# Fitting a minibinder to the surface of RecX

The site on the regulatory protein RecX from Bacillota poses a problem of mixed chemistry: leucines and aromatic rings lie beside acidic and basic side chains. A binder must cover the nonpolar surface while leaving the nearby charges either paired or in water.

Target sequence: MRYNREKKELTFDEAKDKALRLLEFRSHSERELSDKLKRAGAKEEDIDEILEFCRNYGFLDDRKYAIAKAKDLKNLKKYGKRRIKSELYSKGIDAEYVEEAVSYLDEDEEDMLLPLVEKRLKGDFEKKNIDKCIRYFMYRGYGFSDIKNCIDNIKEEYGE

Starting minibinder, 67 residues: MKEEERIDERLEILARLIARKIKENGGFIFNKETLLALLSDSRYIVDPERRKKAAKRFKELVEELIQ

A model of the two together, with the target as the first chain:
Amino acid sequence: MRYNREKKELTFDEAKDKALRLLEFRSHSERELSDKLKRAGAKEEDIDEILEFCRNYGFLDDRKYAIAKAKDLKNLKKYGKRRIKSELYSKGIDAEYVEEAVSYLDEDEEDMLLPLVEKRLKGDFEKKNIDKCIRYFMYRGYGFSDIKNCIDNIKEEYGE
Amino acid sequence: MKEEERIDERLEILARLIARKIKENGGFIFNKETLLALLSDSRYIVDPERRKKAAKRFKELVEELIQ
Repeated sequence: MRYNREKKELTFDEAKDKALRLLEFRSHSERELSDKLKRAGAKEEDIDEILEFCRNYGFLDDRKYAIAKAKDLKNLKKYGKRRIKSELYSKGIDAEYVEEAVSYLDEDEEDMLLPLVEKRLKGDFEKKNIDKCIRYFMYRGYGFSDIKNCIDNIKEEYGE
Repeated sequence: MKEEERIDERLEILARLIARKIKENGGFIFNKETLLALLSDSRYIVDPERRKKAAKRFKELVEELIQ
């Protein structure tokens, strides 16, 4: 077996410096920051202490992270609720915070989806293009029923 | 000289983080007791007298950043 990776262990000060520079650049979830410190060679007990320091002073806040991230995923990536939840879970966010963050998004998902579906279809209602459109939006976290309803409404508009 | 420059850079990073938190929460005012606790918990400055001096400079820096 061949490997020569030598992981240099960070001192507490080096690990804390890295944590604070990462947080200065952007917000992180606790799991995200912990994972980055582990990969950089920080000791487990130092990570625990650094996370507690960051929590105590509000530099880490998974609830606020989830709320802001969900808005970005919806507004910038145009993801549906299911994909947004998946992305938040991947960051180690507790289910309670995931549900809360997504609950703030519920009221306009349908309004956002309709024009996106219309733009994707471009007036092409062949079965192959409709199936492709459905797959595309299901992958982005929208429900089949909602996508189908949007397609049906658009077909009515076009007299199909 | 180099060590003091590193400490100042570390204080600047902390000040930016605090200023961001203050702006996000609508103008939270950081009091002196909390600043001293944060500097102590950070371990960046061990000497208590240097910590007191740094706390004053740190507060001024945060106030400048939130304007």

All structures and binding outcomes here are computed, not measured in experiments.

The binder's first helix lies across target Leu20, Leu23, Glu24 and Phe59. Its second helix meets target Phe53 and Tyr57, and the following loop reaches target Phe12, Lys16, Asp17 and Glu49. Each trial makes mutations in the best binder so far, called the template, and is compared with it.

## Trial 1: positions 13, 21 and 44

Isoleucine 13 to valine, lysine 21 to tyrosine and tyrosine 44 to asparagine together lower predicted affinity sharply. In the template, Ile13 rests against target Leu20, Arg21 and Glu24, Lys21 hydrogen bonds to the backbone of target Gly58, and Tyr44 meets target Lys16, Asp17 and Leu20. The variant cannot be placed reliably, so its contacts are unknown. The starting design remains the template.

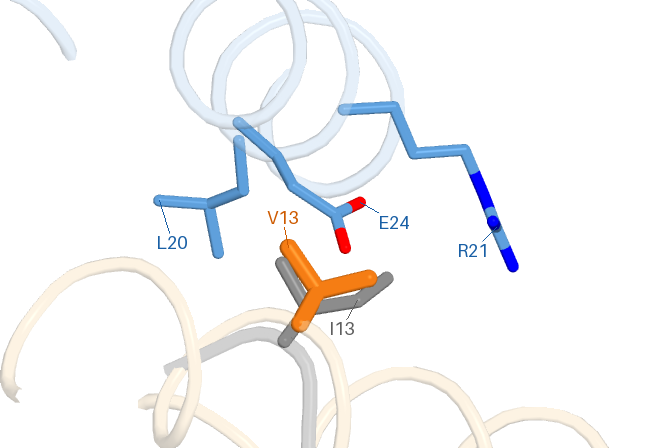
Isoleucine 13 to valine, with the old side chain gray, the new one orange, and target Leu20, Arg21 and Glu24 blue. In every panel, a dashed line is a polar contact in that particular model; the text follows the consensus of the predictions, so the two can differ.

## Trial 2: positions 17, 18 and 20

With leucine 17 to phenylalanine, isoleucine 18 to leucine and arginine 20 to leucine, predicted affinity is far lower. Template Leu17 and Ile18 both touch target Phe59, while Arg20 hydrogen bonds to the target backbone at Leu23 and Glu24. A leucine side chain cannot make those bonds, but without a dependable model of the complex, the cause stays open.

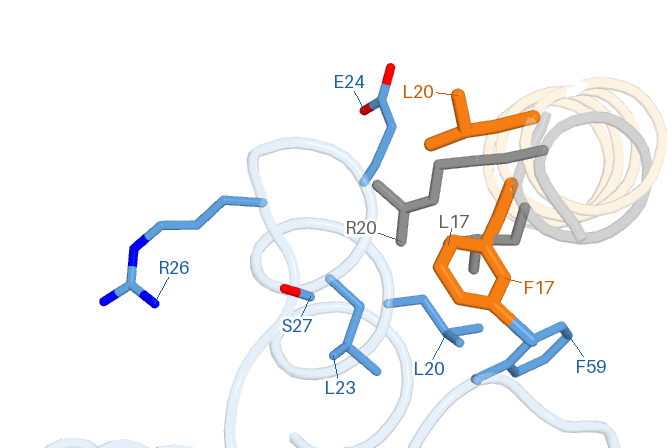
Leucine 17 to phenylalanine and arginine 20 to leucine, near target Leu20, Leu23, Glu24 and Phe59.

## Trial 3: positions 16, 37 and 38

The mutations are arginine 16 to glutamate, alanine 37 to asparagine and leucine 38 to isoleucine, and predicted affinity falls steeply. A salt bridge with target Glu24 gives way to two neighboring negative charges. Binder Ile38 still covers target Phe53 and Tyr57, but positions 37 and 38 both lose their backbone hydrogen bonds to that tyrosine. Contacts with target Lys16 also disappear, so the damage may have several sources.

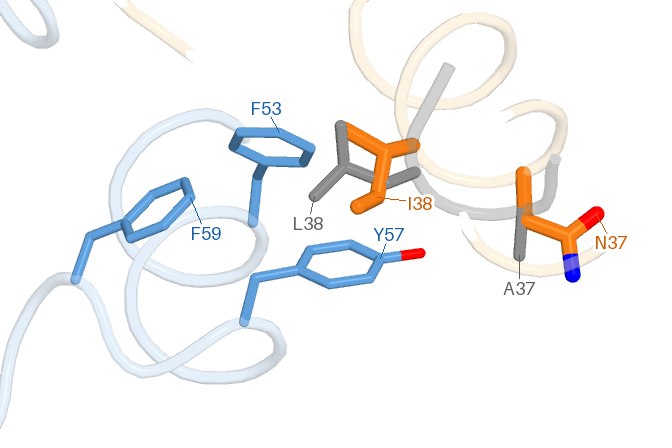
Leucine 38 to isoleucine and alanine 37 to asparagine, beside target Phe53, Tyr57 and Phe59.

## Trial 4: position 16

Arginine 16 to glutamate alone lowers predicted affinity. The new side chain still lies against target Glu24, but the salt bridge is gone, suggesting that charge pairing matters here. Binder Ser42 and Tyr44 also lose contact with target Lys16, while binder Asp41 gains a backbone hydrogen bond to it. The fall is smaller than in trial 3, so the second-helix mutations there probably add a cost.

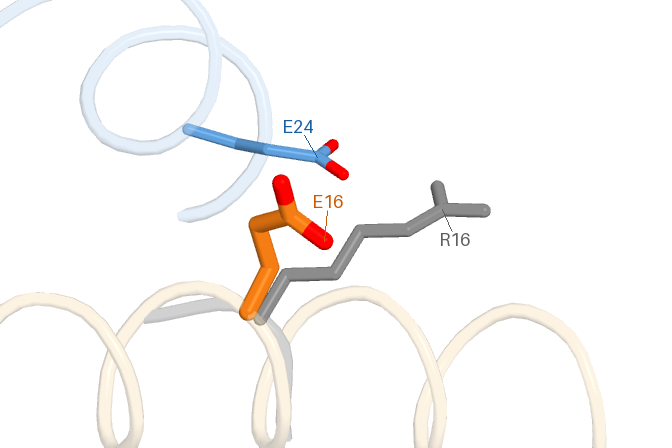
Arginine 16 to glutamate, next to target Glu24.

## Trial 5: positions 9, 16 and 37

Combining glutamate 9 to lysine, arginine 16 to methionine and alanine 37 to phenylalanine gives much lower predicted affinity. The template pairs Glu9 with target Arg21 and Arg16 with target Glu24. Reversing one charge and removing the other would forfeit both salt bridges, a plausible explanation, although no trustworthy bound arrangement emerges to check it.

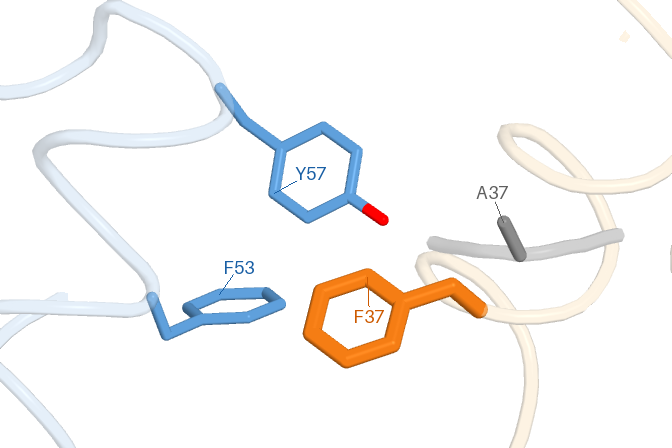
Alanine 37 to phenylalanine, overlaid on the template's pose near target Phe53 and Tyr57.

## Trial 6: positions 17, 38 and 43

After leucine 17 to glutamate, leucine 38 to lysine and arginine 43 to lysine, predicted affinity falls a long way. Template Leu17 covers target Leu20, Leu23 and Phe59, and Leu38 covers target Phe53 and Tyr57. Charges at these positions would probably give up water for little return, though the variant's placement is uncertain.

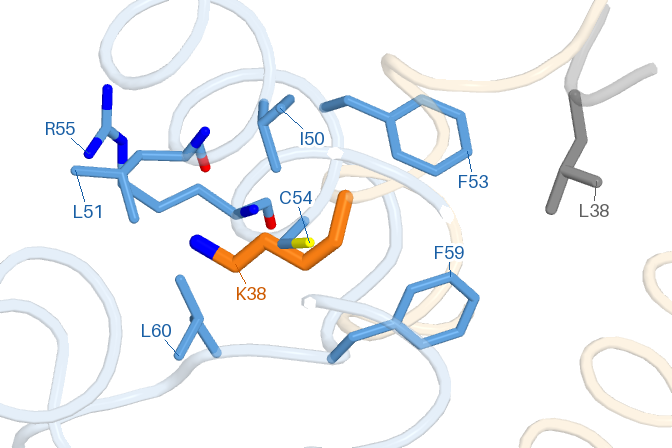
Leucine 38 to lysine, overlaid on the template's pose near target Phe53, Cys54 and Phe59.

## Trial 7: positions 13, 14 and 18

Isoleucine 13 to valine, leucine 14 to lysine and isoleucine 18 to tryptophan leave predicted affinity far lower. Template Leu14 sits against target Leu20 and Phe59, and Ile18 touches the same ring. A buried charge or an oversized side chain could disrupt this patch, but the model settles on no reliable binding geometry.

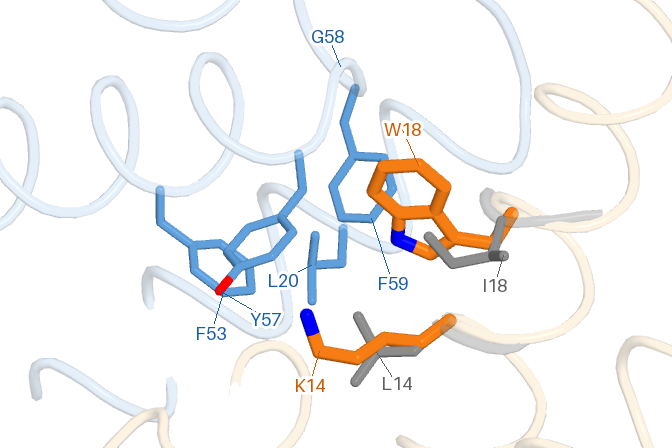
Leucine 14 to lysine and isoleucine 18 to tryptophan, overlaid on the template's pose near target Leu20, Phe53 and Phe59.

## Trial 8: position 37

Alanine 37 to leucine leaves predicted affinity about the same. The alanine's backbone hydrogen bonds to target Tyr57, whereas the leucine only grazes that residue. The extra nonpolar bulk apparently finds little to cover, and the mutation is not kept.

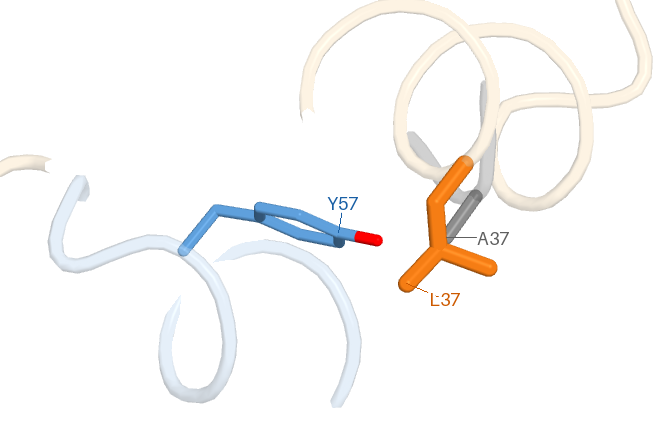
Alanine 37 to leucine, beside target Tyr57.

## Trial 9: positions 20, 41 and 43

With arginine 20 to methionine, aspartate 41 to arginine and arginine 43 to glutamate, predicted affinity falls sharply. In the template, Arg20 hydrogen bonds to the target backbone, Asp41 hydrogen bonds to target Tyr57, and Arg43 pairs with target Glu49. Each replacement could upset a polar interaction, but the complex is too uncertain to show which survive.

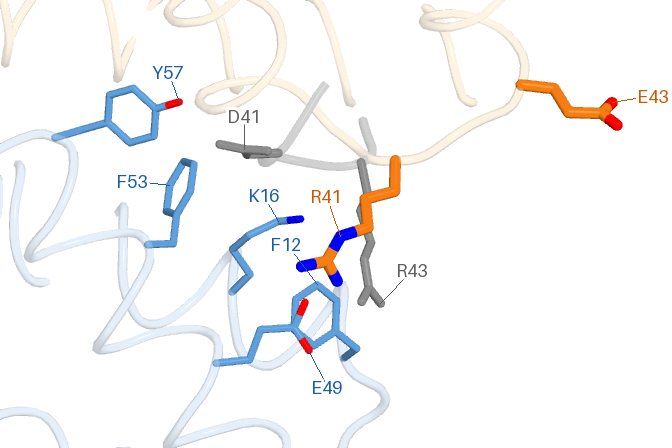
Aspartate 41 to arginine and arginine 43 to glutamate, overlaid on the template's pose near target Phe12, Glu49, Phe53 and Tyr57.

## Trial 10: position 13

Mutating isoleucine 13 to alanine lowers predicted affinity. Isoleucine spans target Leu20, Arg21 and Glu24, while alanine reaches only Arg21. Some contacts form elsewhere, but binder Glu9 loses its salt bridge and binder Leu17 leaves target Leu20. A methyl group seems too small to fill this space.

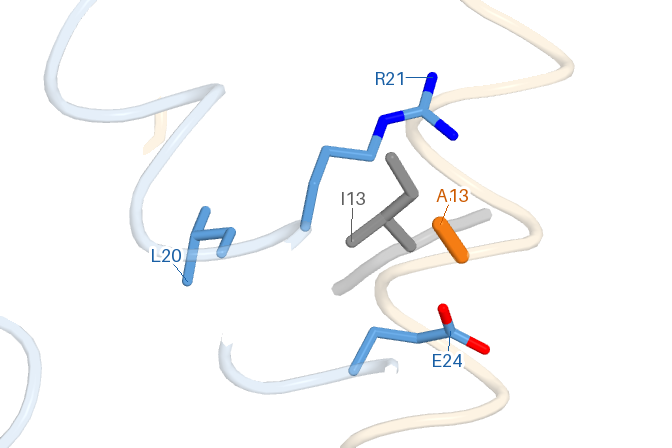
Isoleucine 13 to alanine, among target Leu20, Arg21 and Glu24.

## Trial 11: position 37

With alanine 37 to lysine, predicted affinity rises. Both residues make the same backbone hydrogen bond to target Tyr57, so the contacts do not explain the gain. Since leucine brings no benefit here, charge may matter more than size. The Lys37 variant becomes the template.

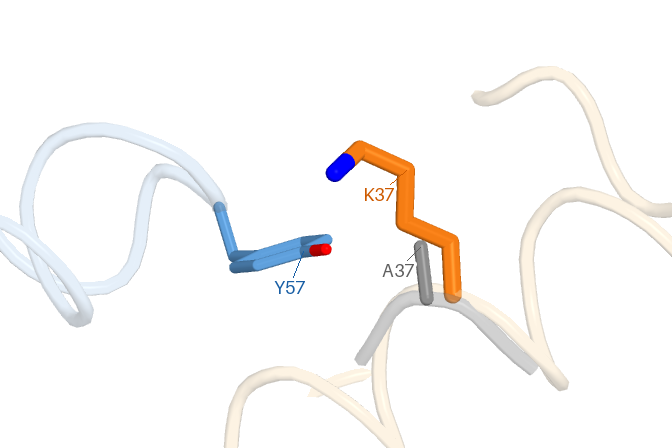
Alanine 37 to lysine, beside target Tyr57.

## Trial 12: positions 10, 38 and 43

Arginine 10 to lysine, leucine 38 to methionine and arginine 43 to glycine make predicted affinity much lower. Binder Lys10 preserves the salt bridge with target Asp17, and Met38 keeps target Tyr57 but loses Phe53. Binder Gly43 gives up the salt bridge with target Glu49 and may loosen the loop, though its share of the loss is not isolated.

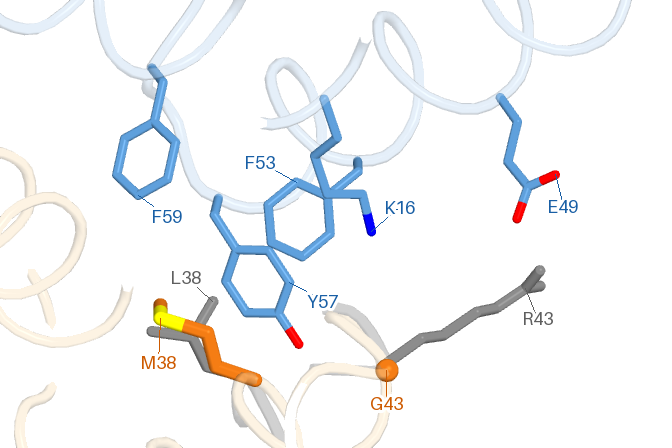
Leucine 38 to methionine and arginine 43 to glycine, near target Glu49, Phe53 and Tyr57.

## Trial 13: position 13

For isoleucine 13 to valine alone, predicted affinity is essentially unchanged. Unlike alanine, valine retains contact with target Leu20, Arg21 and Glu24, so a smaller branched side chain appears sufficient. This points to the accompanying mutations as the likely problem in trials 1 and 7. The template keeps Ile13.

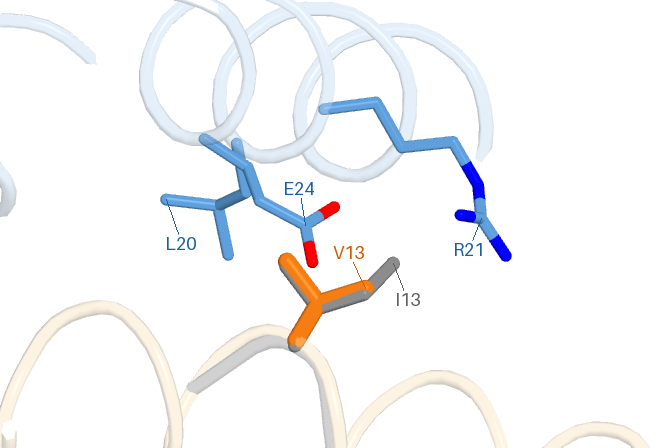
Isoleucine 13 to valine, among target Leu20, Arg21 and Glu24.

## Trial 14: position 44

Changing tyrosine 44 to histidine makes predicted affinity fall steeply. Tyrosine lies against target Lys16 and Leu20 and hydrogen bonds to target Asp17, whereas histidine holds no lasting contact. The smaller, more polar ring probably lacks the reach to do both jobs. Losing this tyrosine may also help explain trial 1.

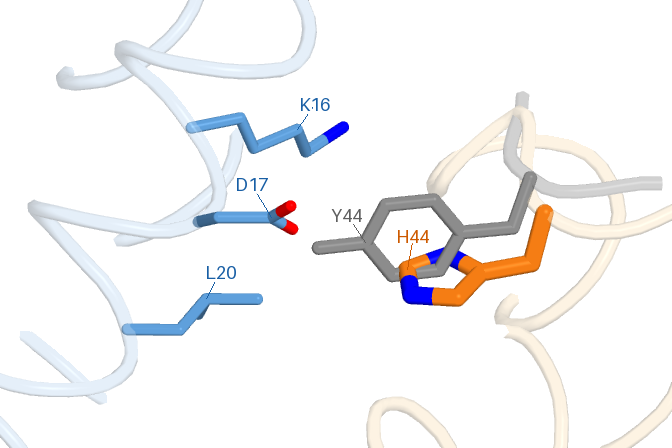
Tyrosine 44 to histidine, near target Lys16, Asp17 and Leu20.

## Trial 15: positions 18, 20 and 38

Together, isoleucine 18 to glutamate, arginine 20 to phenylalanine and leucine 38 to methionine give far lower predicted affinity. The binder shifts: position 20 leaves target Leu23 and Glu24 for Phe53, Tyr57 and Phe59, while binder Met38 merely brushes target Glu24. Binder Glu18 has no stable partner. The new aromatic contacts apparently cannot make up for the lost arrangement.

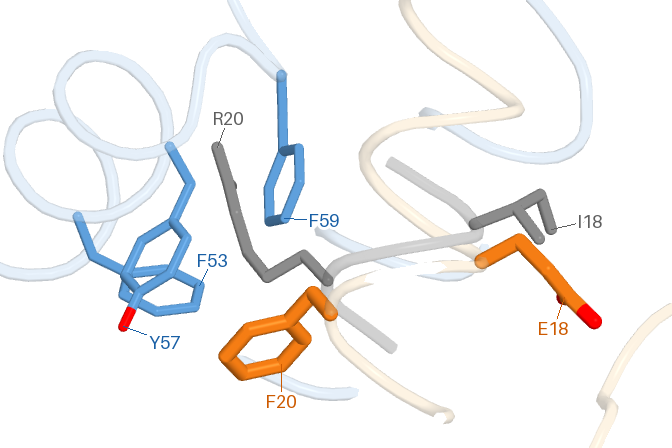
Arginine 20 to phenylalanine and isoleucine 18 to glutamate near target Phe53, Tyr57 and Phe59, with the template overlaid on the variant's pose.

## Trial 16: positions 12, 18 and 38

With glutamate 12 to arginine, isoleucine 18 to threonine and leucine 38 to methionine, predicted affinity is higher. Binder Met38 loses the backbone hydrogen bond to target Tyr57 but covers Phe59 as well as Phe53 and Tyr57. Binder Thr18 only skims target Phe59, binder Leu14 leaves it, and position 12 has no persistent contact before or after. Flexible methionine may suit this aromatic cluster, but it also appears in trials 12 and 15, and no mutation can be credited alone. All three are kept.

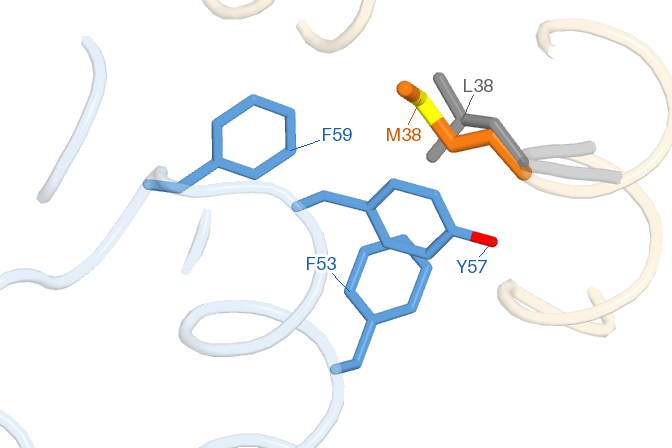
Leucine 38 to methionine, beside target Phe53, Tyr57 and Phe59.

## What RecX asks of a binder

The best design overall comes from trial 16. It differs from the start by Arg12, Thr18, Lys37 and Met38, has higher predicted affinity, and is modelled with a confident interface.

Final sequence: MKEEERIDERLRILARLTARKIKENGGFIFNKETLLKMLSDSRYIVDPERRKKAAKRFKELVEELIQ

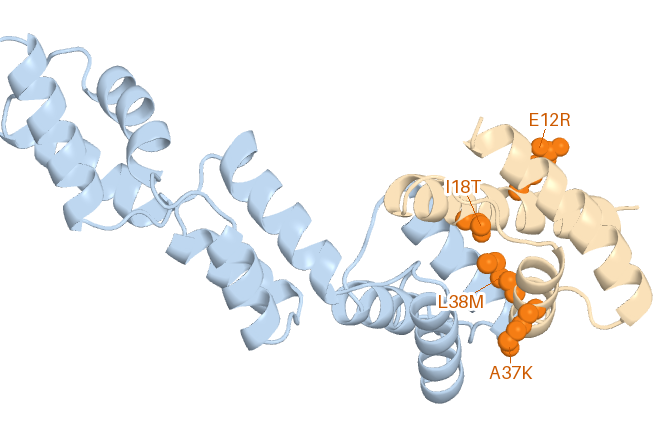
The final complex, with the target pale blue, the binder pale orange, and side chains that differ from the start as orange spheres.

The predictions favor a nonpolar center: a branched side chain at binder position 13, leucines at 14 and 17 over target Leu20, and leucine or, in a suitable context, methionine at 38 against the target's aromatic cluster. Binder Tyr44, combining a ring with a hydrogen-bonding hydroxyl, has the strongest support from a single mutation.

Around this center, they favor complementary polar groups. Binder Arg16 pairs with target Glu24, Glu9 with target Arg21, Arg10 with target Asp17, and Arg43 with target Glu49, while binder Arg20 and Asp41 supply hydrogen bonds. Of these, only Arg16 is tested alone. Lysine is preferred at binder position 37, for reasons the contacts do not reveal.

The predictions disfavor alanine at binder position 13, glutamate at 16 and histidine at 44. Less directly, the combined mutations argue against putting charges into the nonpolar center or stripping the polar partners from its edge.